# Designing a nanobody against a Rhodospirillales DUF5395 family protein

The target was a DUF5395 family protein from Rhodospirillales.

Target sequence: MKSDIDMIISHDGEKWIARNDSIAVEGRSFPELDANLVESLRESGRYDGSRLTVFMGFDITTIPSWIHQYAPHYFNRYVHVDV

Starting nanobody, numbered sequentially along the chain: DVQLVESGGGLVQAGGSLRVSCAASGRTYRIRLVGWFRQAPGKEREFVAAIIRTLGETYYADSVKGRFTISRDSAKNTVYLQMNSLKPEDTAVYYCAAAPHVHFDTLTKPSGYKYWGQGTQVTVSS

Modelled complex:
Amino acid sequence: MKSDIDMIISHDGEKWIARNDSIAVEGRSFPELDANLVESLRESGRYDGSRLTVFMGFDITTIPSWIHQYAPHYFNRYVHVDV
Amino acid sequence: DVQLVESGGGLVQAGGSLRVSCAASGRTYRIRLVGWFRQAPGKEREFVAAIIRTLGETYYADSVKGRFTISRDSAKNTVYLQMNSLKPEDTAVYYCAAAPHVHFDTLTKPSGYKYWGQGTQVTVSS
């Protein structure tokens, strides 16, 4: 699947963080994270009227080792947003 | 819906230290990025430092690295700029600025910030 925006997603023990070289957003749940992402993209002014696909690739180095056996496949995600 | 008030400016001798504060009020839960800018007479407003609220990452202009430290007190909704080894060239009005979203391409530019304080004067005498 082809994405318009690539991001790294991680969890710091309290919240999800998605970032790349351009933006950083956070949320305590995926719905909150995604809502904050949409707001951030709208306020940038670069994507007005665009339908975008955002890939959030998981950074396994930021999670406790005991969940590594599940983490990469479980947390990678595509998010489709209308800006 | 967010108000920023700077305080702590004043007159200090070169080589001295000063801490300026930025108190935020209103809908402060929306703030994700806080920055300090400064403007000397006859010059454009320039970036000084920024802090990303929950990531804790800090950014500094080259001219202040190693001398200035930005920090925050979440209990008081306050951001500080500790200014050490002050030089006459640091004389300016210092502005606190805040944004609801982090955009790294404009983090060091005034256009990346939505809310602004009225400024506090810092004067460094030689």

All structures and binding outcomes here were predicted by computation, and none was measured.

## The CDR loops and the target's strands

The first design combined R30F and L55D. Binder R30 in CDR1 had grazed target E39, and L55 in CDR2 had rested against target I17. The pair was predicted to underperform the parent, here the starting nanobody, and was dropped. It could not be placed reliably on the target, leaving the cause unclear.

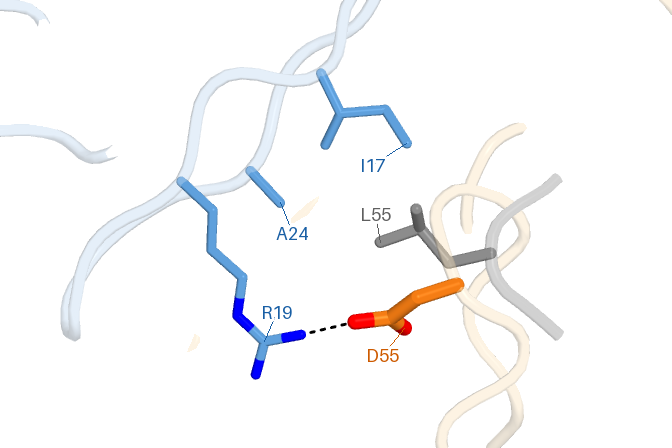
L55D near target I17, R19 and A24, with the old side chain gray, the new one orange and target residues blue. In every panel, a dashed line is a polar contact in that particular model; the text counts only contacts that most of the models share.

Next came V102I and H103L in CDR3. V102 had lain against target A24, hydrogen-bonded backbone to backbone, while H103 had touched target I23, S40 and S44 and hydrogen-bonded to S40. The replacements left the nanobody a stronger predicted binder, and it became the parent. I102 kept the backbone bond, L103 met target I23, E43 and S44, and binder H101 took up hydrogen bonding to S40. Better nonpolar packing between the target's strand and helix may explain the gain.

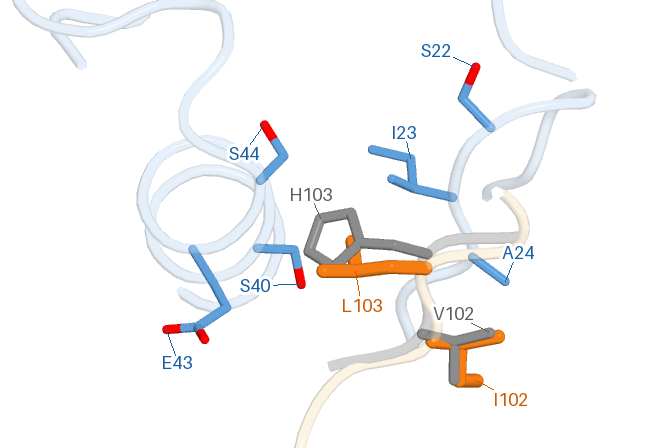
H103L and V102I near target I23, A24, S40, E43 and S44.

R53H and T54V changed CDR2. R53 had no lasting target contact, while T54 had touched target K15 and hydrogen-bonded to target E26. Predicted complex formation seemed unaffected, so the parent stayed. H53 made no contact, and V54 lost the hydrogen bond but reached target I17, perhaps an even trade.

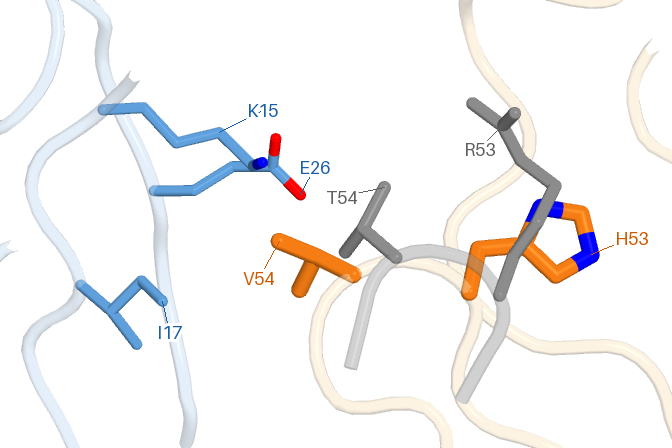
T54V and R53H near target K15, I17 and E26.

L55Q, F104Y and D105S followed. L55 had touched target I17, F104 had covered target D21 through A24 with a backbone bond to S22, and D105 had formed a salt bridge with target R46. The computed outcome was strongly negative, and the set was discarded. No dependable pose emerged, though the added hydroxyl at 104 and the missing charge at 105 were plausible liabilities.

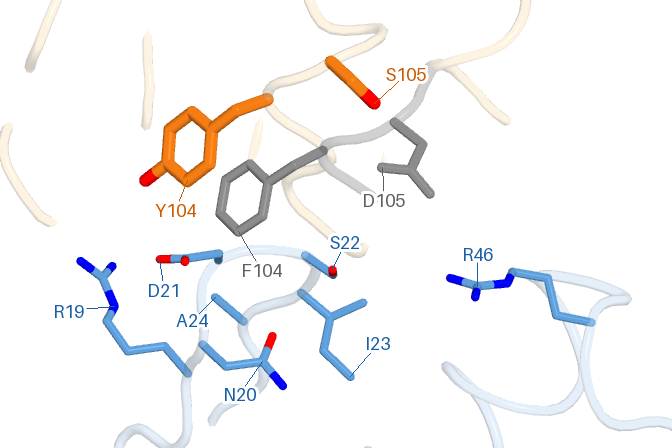
F104Y and D105S near target R19 through A24 and R46.

R53H and T54V returned with P110E in CDR3. Of the old residues only T54 had engaged the target, at K15 and E26. This variant was expected to bind about the same and was not kept. V54 again reached target I17, while H53 and E110 made no steady contact, so adding P110E apparently did little.

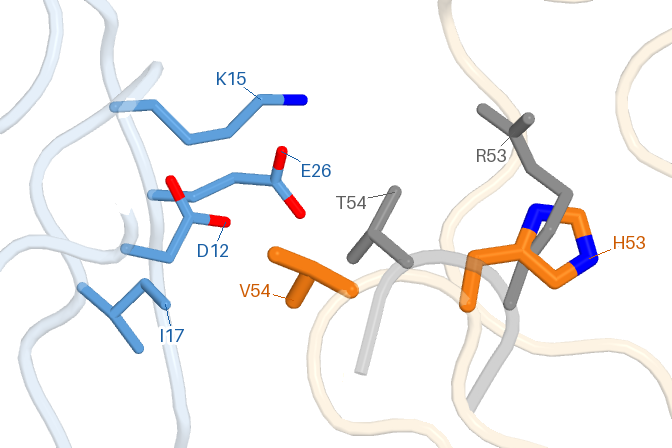
T54V and R53H near target D12, K15, I17 and E26.

## The rim of the interface

Y29D in CDR1, R53H and P100L in CDR3 all replaced residues with no persistent target contact. Together they were predicted to benefit binding and were carried forward. The new residues also stayed clear of the target, so contacts did not explain the gain.

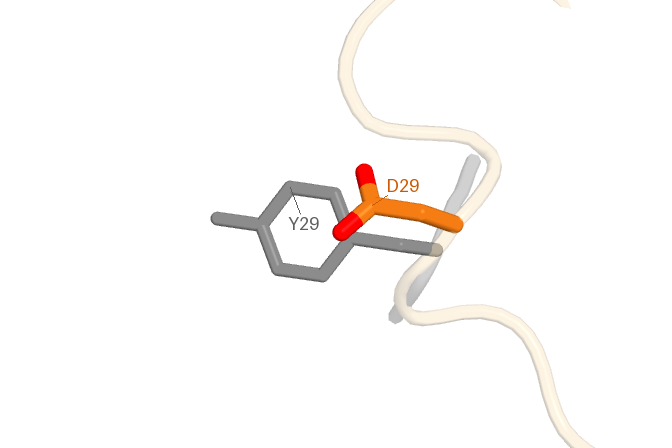
Y29D, with no target residue close enough to be drawn.

T54V and P110E were then applied to this parent, where T54 hydrogen-bonded to target E26 and P110 stood apart. The design outperformed the parent in the prediction, and both were kept. V54 touched target K15, I17 and E26, and E110 remained unengaged. The same replacements had been neutral alongside R53H before, suggesting that their value depended on the background, which now included D29 and L100.

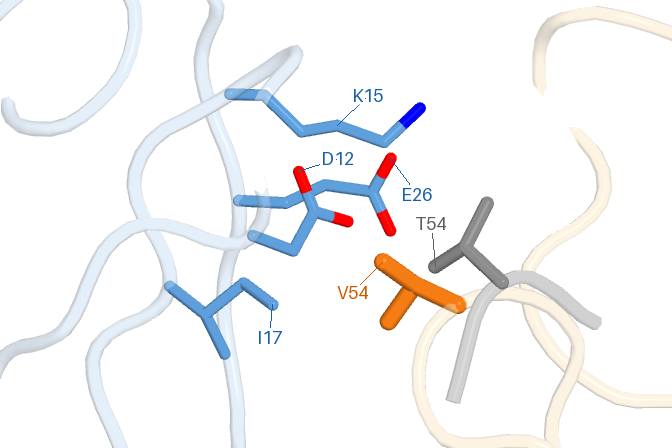
T54V near target D12, K15, I17 and E26.

## CDR3 between strand and helix

E57K, I102L and L103H came next. E57 in CDR2 had formed a salt bridge with target R19, I102 had paired with target A24, and L103 had touched target I23, E43 and S44. They left a far weaker predicted binder, which was dropped. The pose was uncertain, but a lysine facing R19 would probably turn attraction into repulsion.

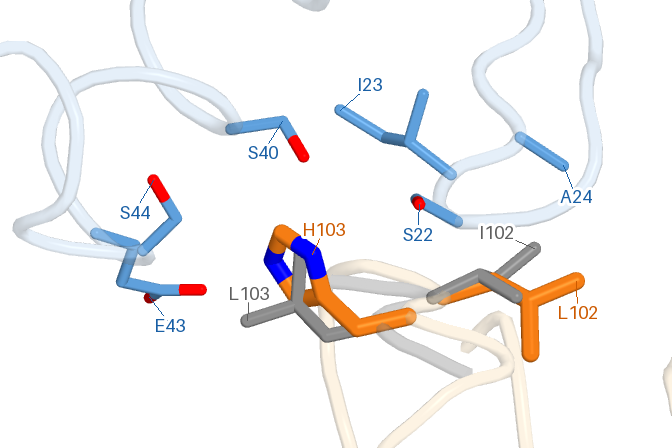
L103H and I102L near target S22, I23, A24, S40, E43 and S44.

I102V, D105P and S111E all fell in CDR3. I102 had lain on target A24, D105 now only brushed target S22 and R46, and S111 was unengaged. The set seemed to disfavor predicted complex formation strongly and was rejected. V102 kept the backbone bond, P105 touched target S22, and E111 made no contact. Little here explained so large a loss, though proline may have constrained the loop.

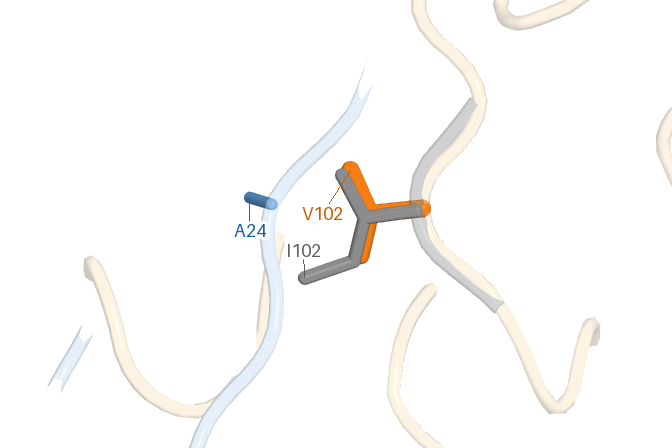
I102V beside target A24.

H101P was paired with I102V. H101 had lain along target helix residues E39, S40 and E43, hydrogen-bonding to S40, beside the I102 contact with target A24. The computed result was sharply negative, and the parent stood. V102 held its contacts, but P101 lost E39 and the hydrogen bond, and binder L103 lost E43. New helix contacts from binder R30 and L100 apparently could not compensate.

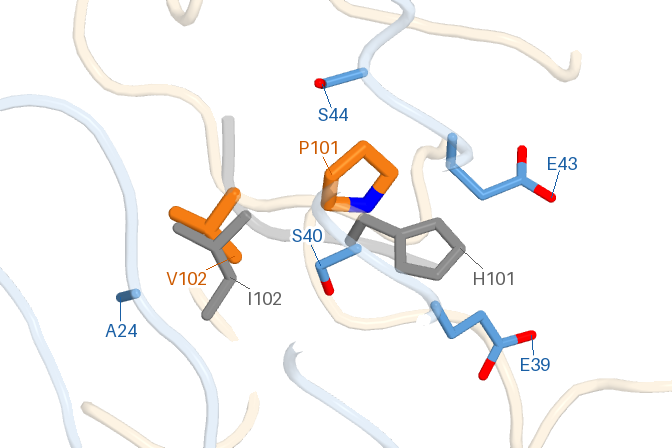
H101P and I102V near target A24, E39, S40, E43 and S44.

## The strand face and its neighbors

V54R, L103I and D105F replaced a valine against target K15, I17 and E26, a leucine against target I23, E43 and S44, and an aspartate skimming target S22 and R46. This variant was expected to bind much worse and was set aside. I103 kept its partners, and F105 met target S44 and R46. R54 formed salt bridges with target D12 and E14, but both it and binder R32 sat near target K15, where repulsion may have outweighed those gains.

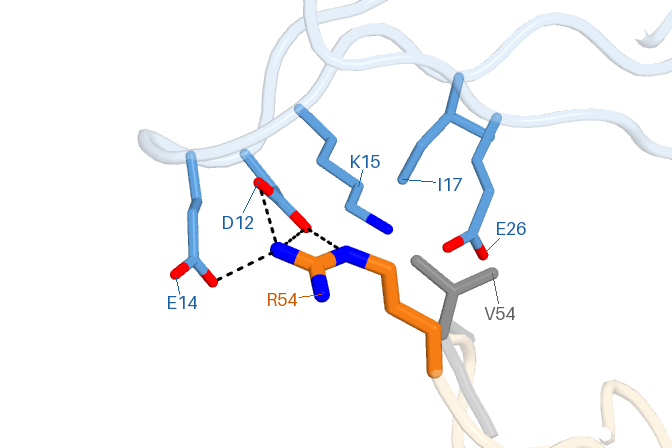
V54R near target D12, E14, K15, I17 and E26.

R32L in CDR1 accompanied I102V. R32 had formed a salt bridge with target E26, and I102 had paired with target A24. The combination was predicted to be highly detrimental and was not kept. L32 touched target A24, V25 and E26, but binder V54 slipped from E26, and binder H101 moved its hydrogen bond from target S40 to E43. Losing the charge partner for E26 may have mattered, although V102, its contacts intact, could also have contributed.

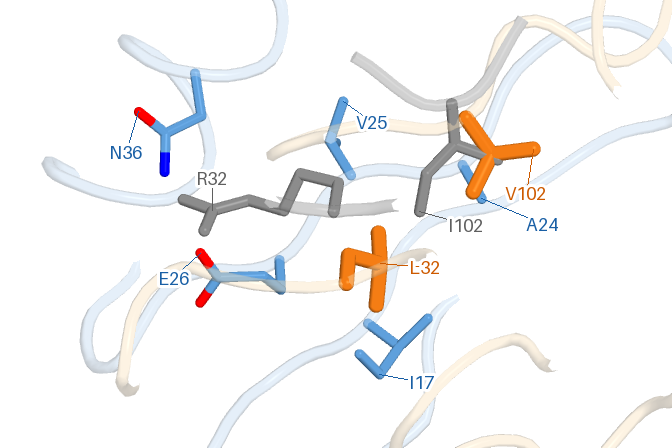
R32L and I102V near target I17, A24, V25, E26 and N36.

L55E and I102L followed. L55 by now only skirted target I17, R19 and A24, while I102 still paired with A24. In the prediction this design fell far below the parent and was dropped. Its placement was unreliable, but leucine lacks the beta branching that may help position 102 hold a strand conformation.

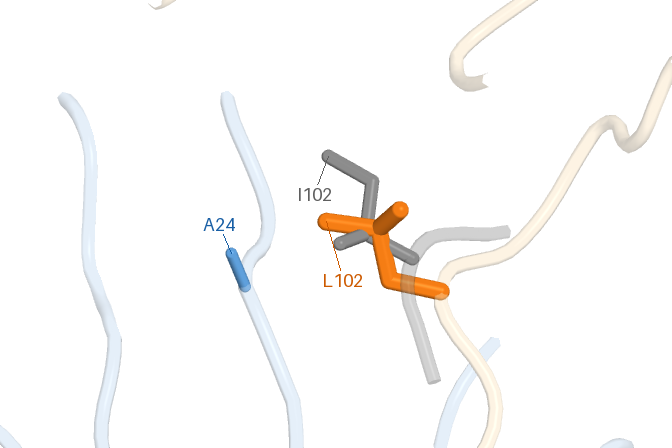
I102L beside target A24, with the variant laid onto the parent's pose.

L55I and L103F altered that loosely engaged CDR2 leucine and the CDR3 leucine against target I23, E43 and S44. They left a weaker predicted binder, so the parent remained. I55 settled on target I17, and F103 added target S40. More contact was no guarantee of a better fit, and the ring may have been too bulky.

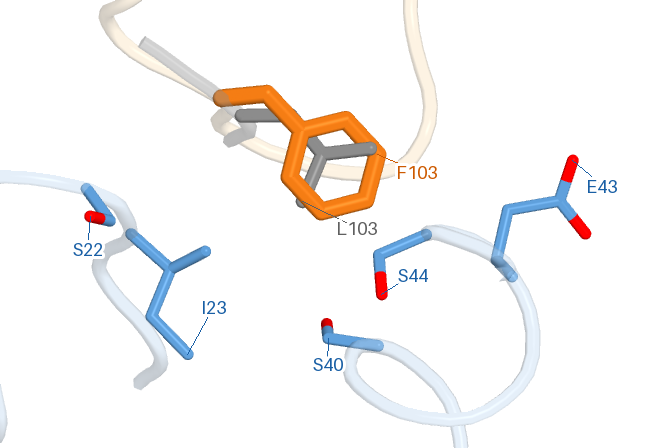
L103F near target S22, I23, S40, E43 and S44.

## CDR2 and CDR3 across the site

V54S and F104L were tried together. V54 had touched target K15, I17 and E26, and F104 had spanned target R19 and D21 through A24. Predicted complex formation was strongly disfavored, and neither was kept. S54 hydrogen-bonded to E26 but gave up the packing. L104 kept the backbone bond to target S22 yet lost R19 and A24, and binder L103 lost target I23. The smaller side chains probably covered too little surface.

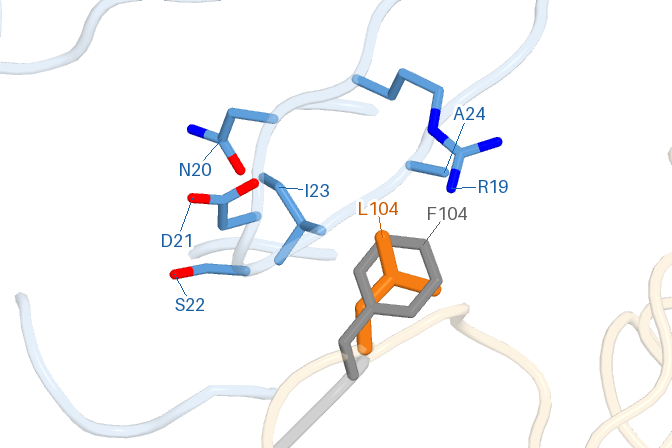
F104L near target R19 through A24.

L55S, I102V and L103S trimmed residues that had, respectively, skirted target I17, R19 and A24, paired with A24, and touched target I23, E43 and S44. The computed outcome was strongly negative, and the set was rejected. No trustworthy pose emerged, though lost nonpolar packing at 102 and 103 was a plausible cause.

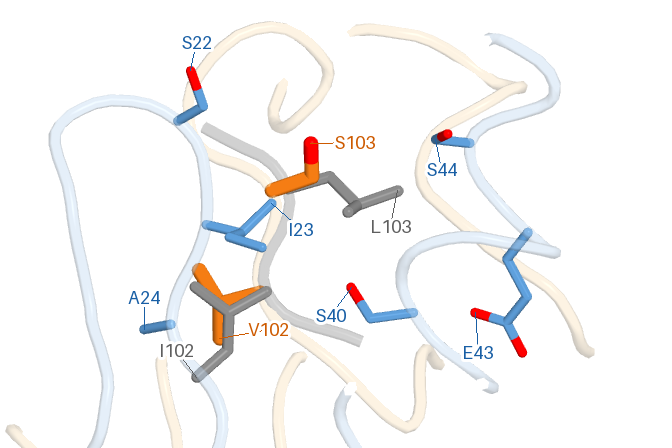
L103S and I102V near target S22, I23, A24, S40, E43 and S44.

L55D came with A99G and T108D in CDR3. L55 had lightly touched target I17, R19 and A24, and the other two had no steady contact. This variant was expected to bind better, and all three were kept. D55 joined binder E57 in pairing with target R19, binder H53 hydrogen-bonded to target E26, and binder V54 gained a backbone bond to target K15 and contact with A24. G99 and D108 stayed unengaged. The salt bridge was an attractive explanation, but L55D was never isolated and had fared worse with R30F in the starting background.

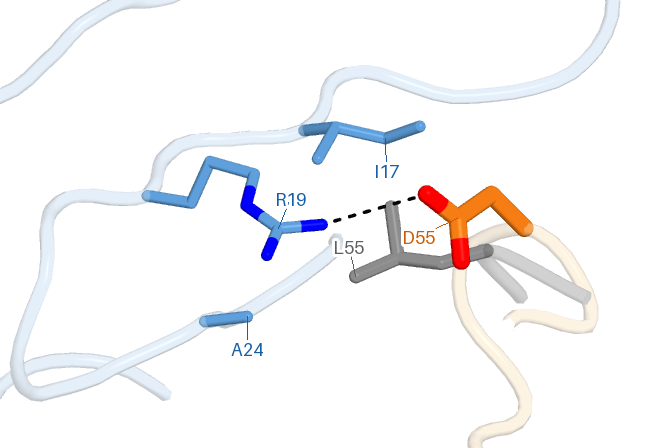
L55D near target I17, R19 and A24.

## The whole interface

That last design was the overall best, predicted to bind far better than the start, with a confidently modelled interface. It carried Y29D, R53H, T54V, L55D, A99G, P100L, V102I, H103L, T108D and P110E.

Final sequence: DVQLVESGGGLVQAGGSLRVSCAASGRTDRIRLVGWFRQAPGKEREFVAAIIHVDGETYYADSVKGRFTISRDSAKNTVYLQMNSLKPEDTAVYYCAAGLHILFDTLDKESGYKYWGQGTQVTVSS

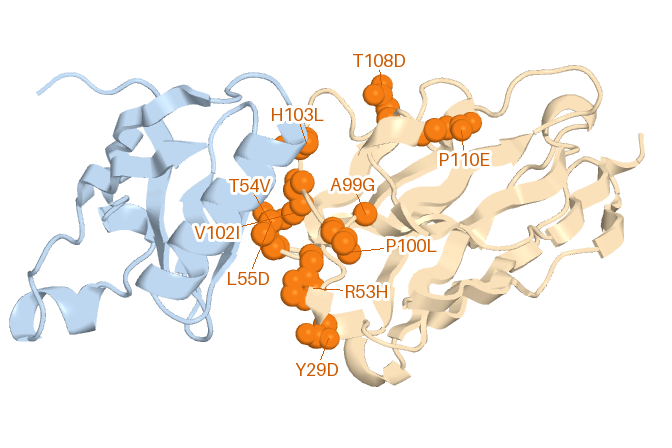
The final complex, with the target pale blue, the binder pale orange and side chains differing from the start as orange spheres.

The predictions favored a CDR3 bonded to the backbone of target S22 and A24, with isoleucine at binder position 102, leucine at 103 between target I23 and the helix, and phenylalanine at 104 reaching target R19. Binder H101 supplied a hydrogen bond to target S40. On the strand face, they favored acidic binder residues at 55 and 57 opposite R19, a compact valine at 54, and R32 and H53 beside target E26.

They disfavored designs with positive charge at binder 54 or 57, leucine at 32, proline at 101, or departures from I102, L103 and F104. Because replacements always came in groups, these preferences remain inferences, and some predicted gains had no explanation in direct contacts.